# Nanobody mutations at the surface of an HxlR-type helix-turn-helix protein

The target was a bacterial protein containing an HxlR-type helix-turn-helix domain, and the sequence used may represent only one domain of it.

Target sequence: MKQSILCPKFEKAVSLLSQRWTALVIYQMLESPQRFGEIQAAIGISGKVLSDRLKDMEQEELIKRDVYPETPVVIEYSLTEKGRSLETVLRDIENWSQDWIEIDRQSETGS

The starting binder was a nanobody (VHH) of 113 residues: QVQLVESGGGLVQPGRSLRLSCAASGYTVSDFYNAWYRQAPGKQRELVASIDSNGGIDYADSVKGRFTISRDNGKNTVYLQMNSLKPEDTAVYYCNVVELDYWGQGTQVTVSS

The predicted pose of the binder on its target:
């Protein structure tokens, strides 16, 4: 068996970004802080899955969760400096996809 | 789908206790920020007590030491134990899950001699 030549830090970064929804949640927060319902509506994720994902991302210090004692209480999620530093990575993924990914639009419309 | 049903309100004399219950369905109470609010006639709705998913608890200054928020994850229920009730505590009490923006119908608490 070949020994891995990948840097352990790179392997961890790839593992983090390959978790379903993680990149999309970060992408949703690039412009502004978001409330739970805004993220859920934008990416079409179930509340249970979003709750679990946000907890994991907070533990990884990619996002922060702020509680404002307004009436009613407001909870917002925003990118940390660590999370925001992934913007250029996500933009490069997006640019690459525009060049190389094909989507079958006729089968989706059926019409 | 999500439902919040409050119970336990009523008419009591000052100094007595009540326990409010908020039975939740359609979500797991330990995953979210759950709160009790109250609204007295002619006043704005105010936060009374909250319990966050990590177990962090906050109280309004006017109720600290008298009210206790808790949850029972086995029953998927959030409680508000209200001790040493005062006439100023008279209000409709609502439970709320903040992230999902759902509210119960409210339960009336009246403290009067």
């Amino acid at each position: 068996m070949k020994q891995s030549i990948l840097c352990p830090k790179f392997e961890k970064a790839v593992s983090l970004l390959s978790q379903r929804w993680t990149a999309l949640v970060i992408y949703q927060m690039l412009e502004s802080p978001q409330r739970f319902g805004e993220i859920q509506a934008a990416i079409g994720i179930s509340g249970k899955v979003l709750s679990d994902r946000l907890k994991d991302m907070e533990q990884e210090e990619l996002i922060k969760r702020d509680v404002y004692p307004e009436t009613p209480v407001v909870i917002e999620y925003s990118l940390t400096e660590k999370g925001r530093s992934l913007e250029t990575v996500l933009r490069d993924i997006e640019n690459w996809s525009q060049d190389w990914i094909e989507i079958d639009r006729q089968s989706e419309t059926g019409s | 789908q999500v439902q919040l049903v409050e119970s336990g309100g009523g008419l009591v004399q000052p100094g007595r206790s009540l326990r409010l219950s908020c039975a939740a369905s359609g979500y797991t109470v330990s995953d979210f920020y759950n709160a009790w609010y109250r609204q007295a006639p002619g006043k704005q709705r105010e936060l009374v007590a909250s319990i966050d998913s990590n177990g962090g608890i906050d109280y309004a200054d006017s109720v600290k030491g008298r009210f206790t928020i808790s949850r029972d994850n086995g029953k998927n229920t959030v409680y508000l134990q209200m001790n040493s009730l005062k006439p100023e505590d008279t209000a409709v009490y609502y439970c709320n899950v903040v992230e999902l923006d759902y509210w119960g119908q409210g339960t009336q608490v009246t403290v009067s001699s």

The site on the target comprised helical residues (F36, G37, Q40, G47, K48, S51, D52, K55 and E58), strand residues (R65, V67, I75 and Y77) and a loop (T71, P72 and V73). Both chains are numbered sequentially, without an antibody numbering scheme.

All structures and changes in binding described here were computed, and none was measured in the laboratory. Each candidate was made from, and compared with, the best design so far, termed the baseline. Mutations always refer to the nanobody.

## Y33->R

In the starting design, Y33 of CDR1 lay against target V67, V73 and I75. Its replacement with arginine was predicted to destabilize the complex severely. The candidate could not be placed on the target with confidence, so its contacts were unknown. A charged group probably suited these three aliphatic side chains poorly, since they offered nothing to compensate for its loss of water.

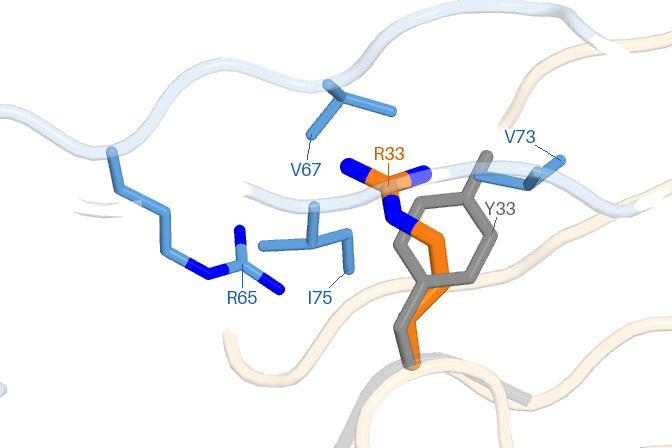
Y33->R overlaid on the earlier pose near target R65, V67, V73 and I75, with the old side chain in gray, the new one in orange and target residues in blue. Here and below, any dashes link polar atoms that lie close in one sampled model; some don't hold up in repeat predictions, and the text doesn't count them.

## L100->A

L100 of CDR3, which rested on target F36, was shortened to alanine. A large destabilization was predicted, and no reliable binding mode emerged. At this stage the nanobody may have depended on the nonpolar surface that leucine presented to the phenyl ring.

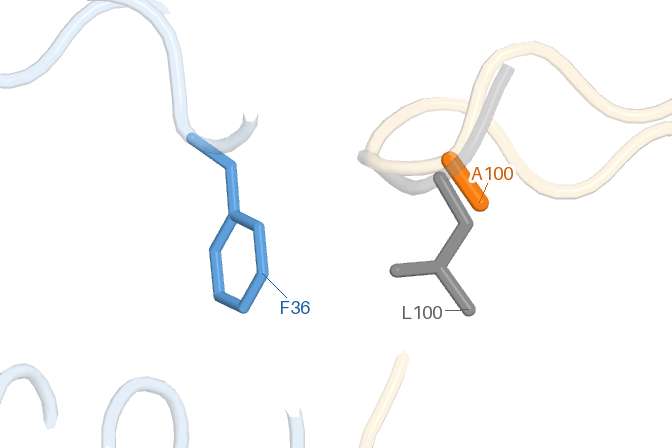
L100->A superimposed on the earlier pose beside target F36.

## L100->Y

The same leucine, with its contact to target F36, was next exchanged for tyrosine. This mutation was predicted to stabilize the complex, and the candidate became the baseline. Y100 kept the same partner, so the gain plausibly came from a better fit between two aromatic rings, although the contacts alone did not establish this.

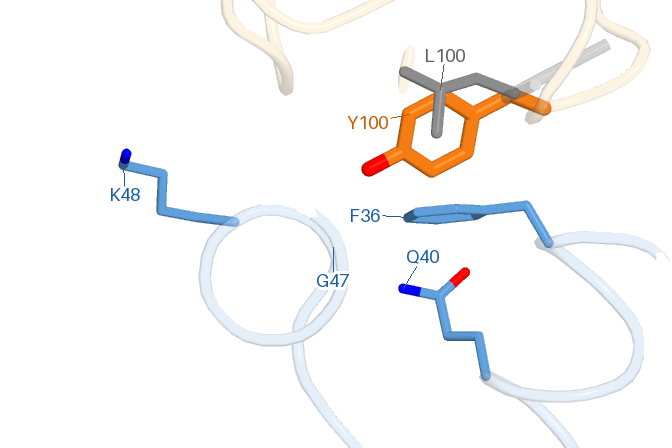
L100->Y with target F36, Q40, G47 and K48.

## S53->R

S53 of CDR2 only grazed target R65. Arginine in its place was predicted to stabilize the complex and was carried forward with Y100. The longer side chain formed a salt bridge with target E58 and lay against target R65. This brought two positive charges together, but the new ion pair and added packing apparently outweighed the repulsion.

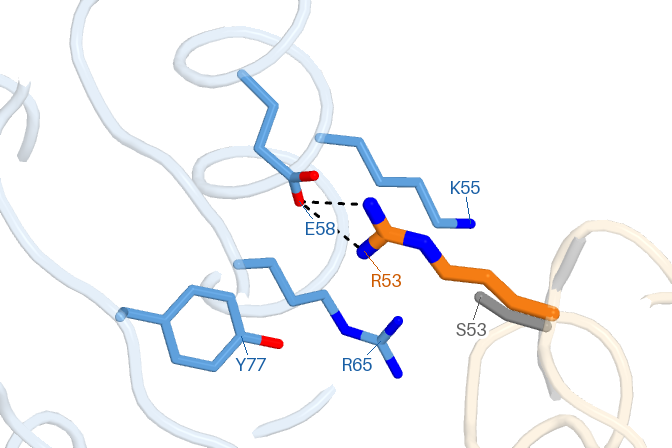
S53->R among target K55, E58, R65 and Y77.

## Y33->M/V98->T

This candidate altered two residues facing one hydrophobic patch: Y33 contacted target V67, V73 and I75, while V98 of CDR3 contacted the latter two. Together the mutations were predicted to stabilize the complex, and both entered the baseline. M33 and T98 retained the partners of the residues they replaced. Flexible methionine may have conformed better to the patch, while threonine preserved the branched shape of valine, but the benefit could not be assigned to either alone.

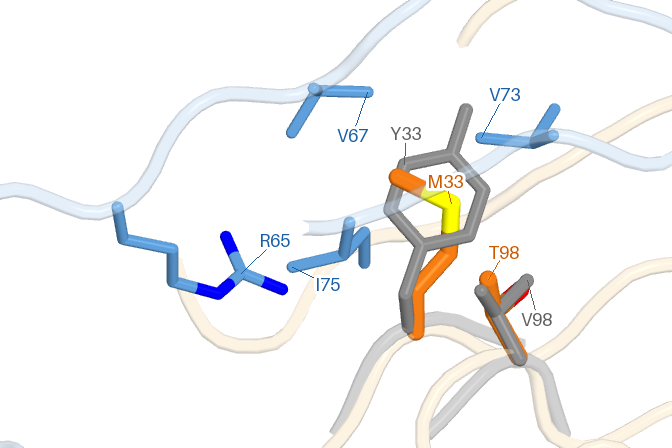
Y33->M/V98->T alongside target R65, V67, V73 and I75.

## Y100->T

Y100, the baseline's CDR3 partner for target F36, was changed to threonine. The prediction was a less stable complex. T100 still reached F36, but a small branched side chain presumably covered less of the ring than tyrosine had.

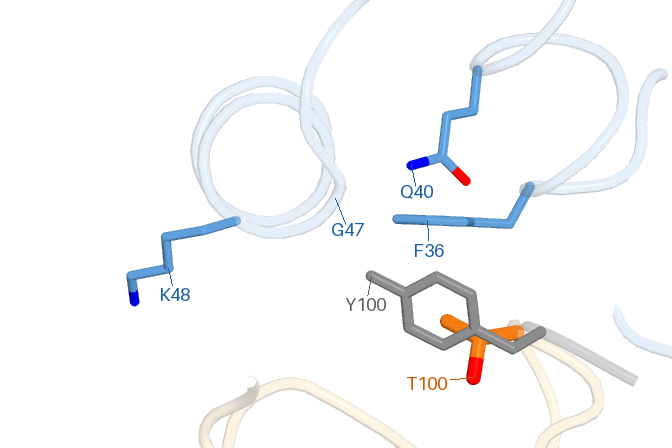
Y100->T shown with target F36, Q40, G47 and K48.

## E99->Y/Y100->R

In CDR3, E99 lay against target F36 and I75 and formed a salt bridge with target R65, while Y100 also contacted F36. Substituting tyrosine and arginine, respectively, was predicted to destabilize the complex greatly. No dependable pose was obtained. The pair removed an acidic partner of R65 and put a positive charge in place of an aromatic ring, and either change could have been responsible.

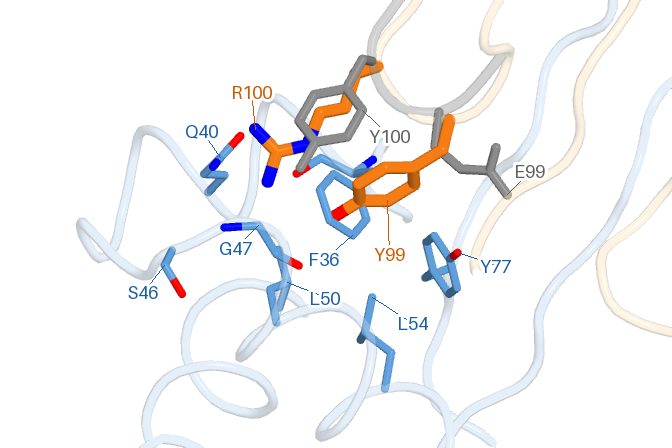
E99->Y/Y100->R laid onto the earlier pose near target F36, Q40, S46, G47, L50, L54 and Y77.

## D31->Q/R53->S

D31 of CDR1 formed salt bridges with target K48 and K55, close to the like charge of target D52. R53 paired with target E58 and, in this baseline, lay along target K55 and R65. With glutamine at 31 and serine at 53, the complex was predicted to be far less stable. Its arrangement was too uncertain to yield contacts. Neither neutral residue could form salt bridges, which suggested a loss of electrostatic anchoring, though the share of each mutation was unresolved.

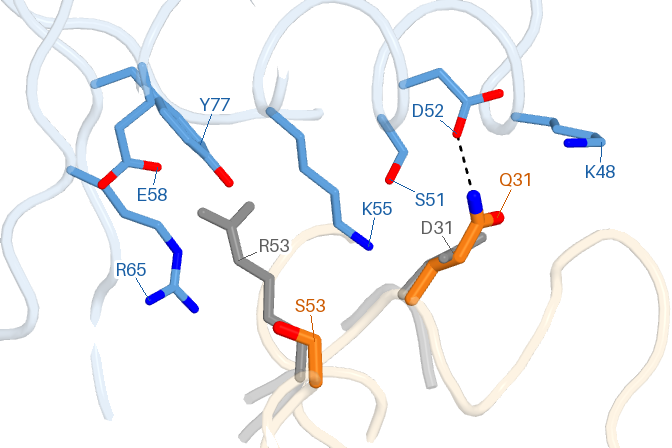
D31->Q/R53->S with target K48, S51, D52, K55, E58, R65 and Y77.

## D101->T

D101 of CDR3 had no persistent contact with the target. Changing it to threonine was predicted to destabilize the complex markedly. T101 likewise lacked a stable partner, so the contacts did not explain the result. An effect on loop conformation or overall charge was possible.

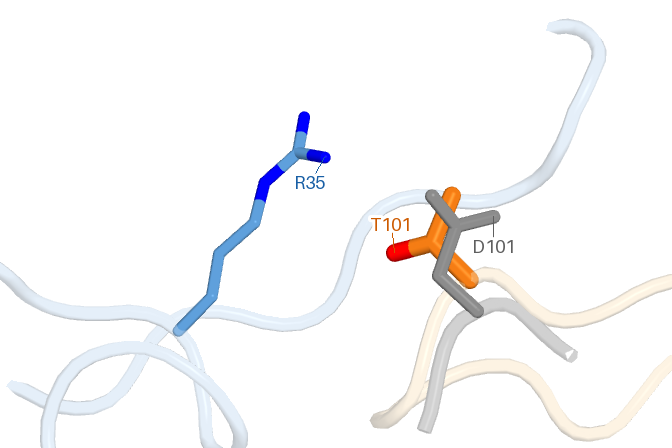
D101->T and target R35.

## R53->D

The charge of R53, which bridged to target E58 and lay against target K55 and R65, was reversed. Aspartate was predicted to cause a large loss of stability. D53 formed a salt bridge with target K55, and nanobody D101 gained packing and a salt bridge with target R35. However, the E58 pairing disappeared, nanobody D52 lost its bridge to target R65, and M33 lost target V67 and V73. The new ion pairs seemed to come at the cost of a shift away from the strand residues and the adjoining loop.

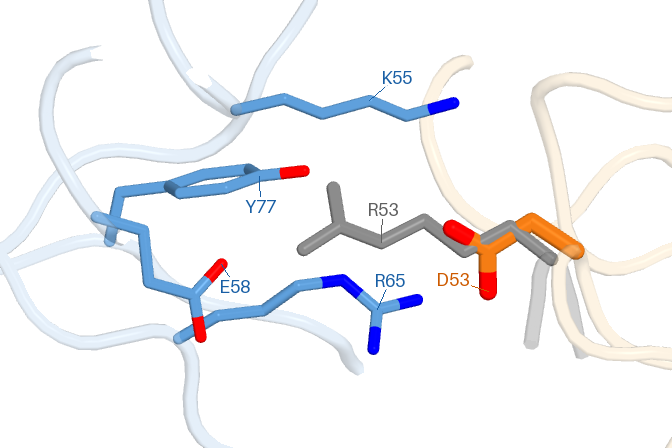
R53->D near target K55, E58, R65 and Y77.

## T98->P/Y100->F

T98 contacted target V73 and I75, and Y100 contacted target F36. The combination of proline and phenylalanine at these positions was predicted to destabilize the complex substantially. Both new residues kept those partners, and E99 gained a hydrogen bond to target Y77, but M33 lost target V73. Proline may have distorted the CDR3 backbone, or the tyrosine hydroxyl may have mattered, and this candidate could not distinguish the two.

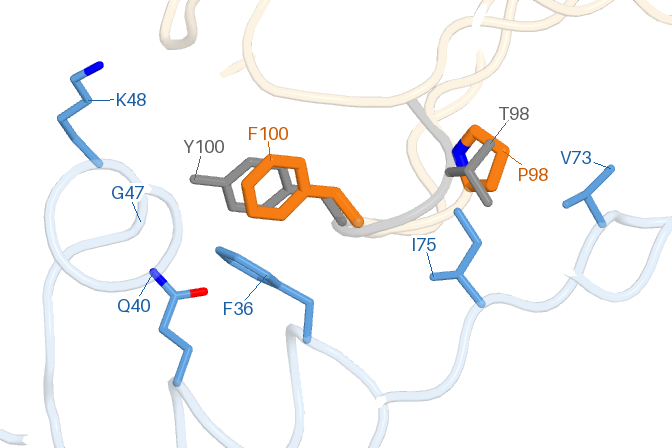
T98->P/Y100->F with target F36, Q40, G47, K48, V73 and I75.

## Y100->H

Histidine was substituted for Y100 opposite target F36. The predicted destabilization was large. H100 still lay against F36, and framework residue L47 regained a contact with target V73 seen in the starting design. The smaller, more polar ring may have been a poorer partner for F36, but the contacts did not account for the size of the effect.

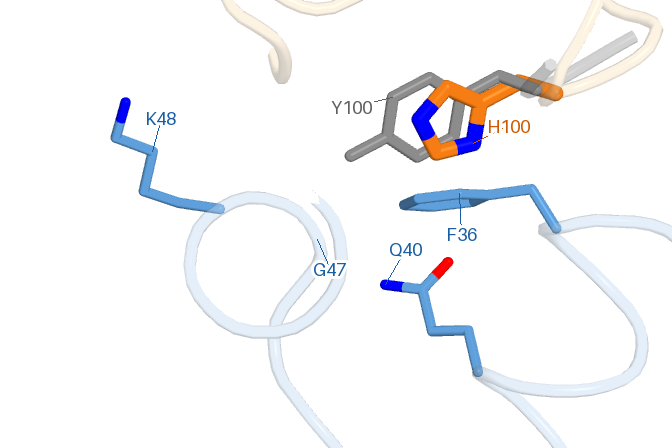
Y100->H beside target F36, Q40, G47 and K48.

## R53->D/T98->V

Here R53, the partner of target E58, K55 and R65, became aspartate, while T98, on target V73 and I75, reverted to valine. The complex was predicted to be strongly destabilized. V98 kept both contacts, and D53 packed and formed a salt bridge with target K55. Again the E58 pairing was absent, M33 lost target V73, and nanobody D52 lost target R65. The resemblance to R53->D alone suggested that the charge reversal was sufficient to explain the outcome.

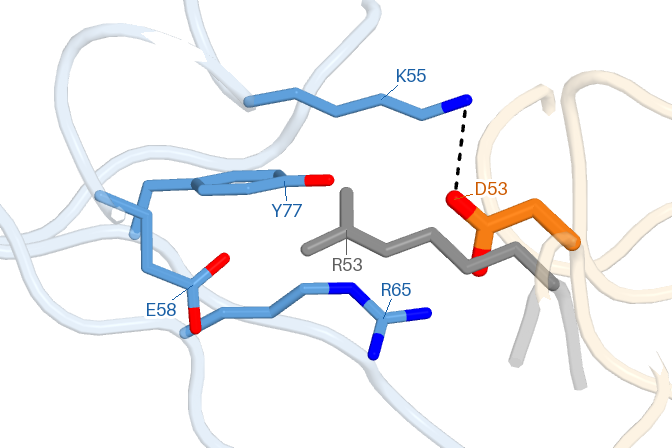
The R53->D mutation of this candidate with target K55, E58, R65 and Y77.

## T98->Y

T98, which sat against target V73 and I75, was enlarged to tyrosine. This was predicted to destabilize the complex severely. The nanobody had no well-defined position on the target, probably because the ring was too bulky for a space that had accommodated valine and threonine.

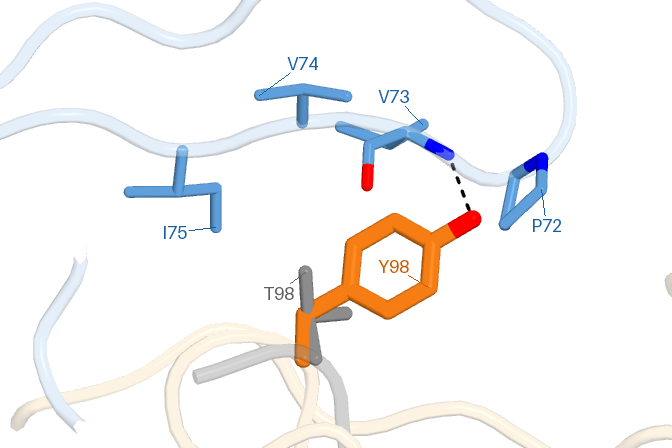
T98->Y superimposed on the earlier pose near target P72, V73, V74 and I75.

## D52->E

Nanobody D52, in CDR2, formed a salt bridge with target R65. Lengthening it to glutamate was predicted to destabilize the complex. E52 preserved the bridge, but M33 no longer touched target V73. The extra methylene group may have displaced the neighbouring packing, implying that reach mattered as well as charge.

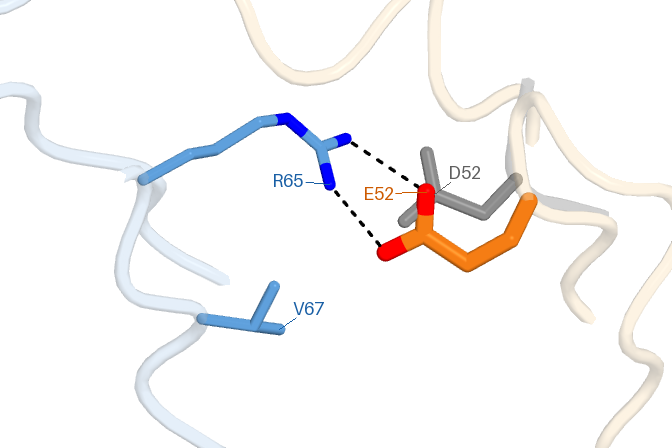
D52->E with target R65 and V67.

## Y100->A

The ring of Y100, which lay on target F36, was removed by mutation to alanine. Stability was predicted to fall. A100 remained in contact with F36 and D31 gained a hydrogen bond to target S51, while M33 lost target V73. Reduced coverage of F36 was the likely cost. Unlike the earlier L100->A candidate, this one retained a defined pose, perhaps because the mutations adopted since then supported the interface.

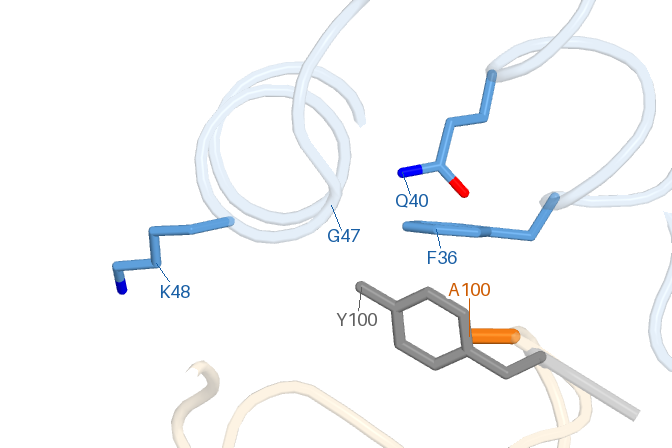
Y100->A near target F36, Q40, G47 and K48.

## D31->S

D31, which paired with target K48 and K55 despite the nearby target D52, was changed to serine. The mutation was predicted to destabilize the complex. S31 merely brushed target S51 and K55, and both salt bridges were gone. Attraction to the two lysines therefore appeared to be worth more than relief from the neighbouring negative charge.

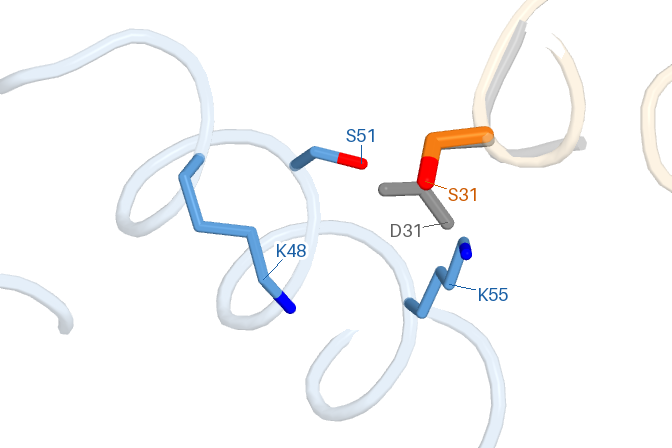
D31->S with target K48, S51 and K55.

## The resulting design

The best design overall carried Y33->M/S53->R/V98->T/L100->Y. It was predicted to form a far more stable complex than the starting nanobody, and its interface was modelled with confidence.

Final sequence: QVQLVESGGGLVQPGRSLRLSCAASGYTVSDFMNAWYRQAPGKQRELVASIDRNGGIDYADSVKGRFTISRDNGKNTVYLQMNSLKPEDTAVYYCNVTEYDYWGQGTQVTVSS

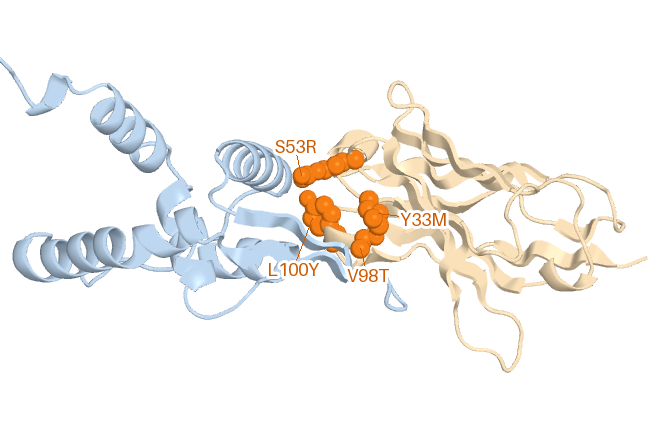
The whole final complex, with the target in pale blue, the nanobody in pale orange and the side chains that differ from the start as orange spheres.

## What the target wants from a binder

The predictions favored uncharged side chains on the patch formed by target V67, V73 and I75, best supplied by methionine at 33 together with compact threonine at 98. Arginine at 33 and tyrosine at 98 were disfavored, and loss of the contact between M33 and target V73 recurred among less stable candidates. Against target F36, tyrosine at 100 was preferred to leucine, threonine, alanine and histidine.

Around these nonpolar contacts, the predictions favored a specific arrangement of charges: aspartate at 31 for target K48 and K55, aspartate rather than glutamate at 52 for target R65, and arginine at 53 for target E58. An acid at 53 was best avoided, even though it found a salt bridge of its own. E99 also paired with target R65, but was never varied alone, and D101 was preferred to threonine despite having no lasting contact.

The rest of the modelled interface came from nanobody F32, on target F36 and S51, and from framework Y37 and W103, on target P72, with Y37 also hydrogen-bonded to the backbone of target V73. These aromatic residues were not mutated, so whether other side chains could serve there remained untested.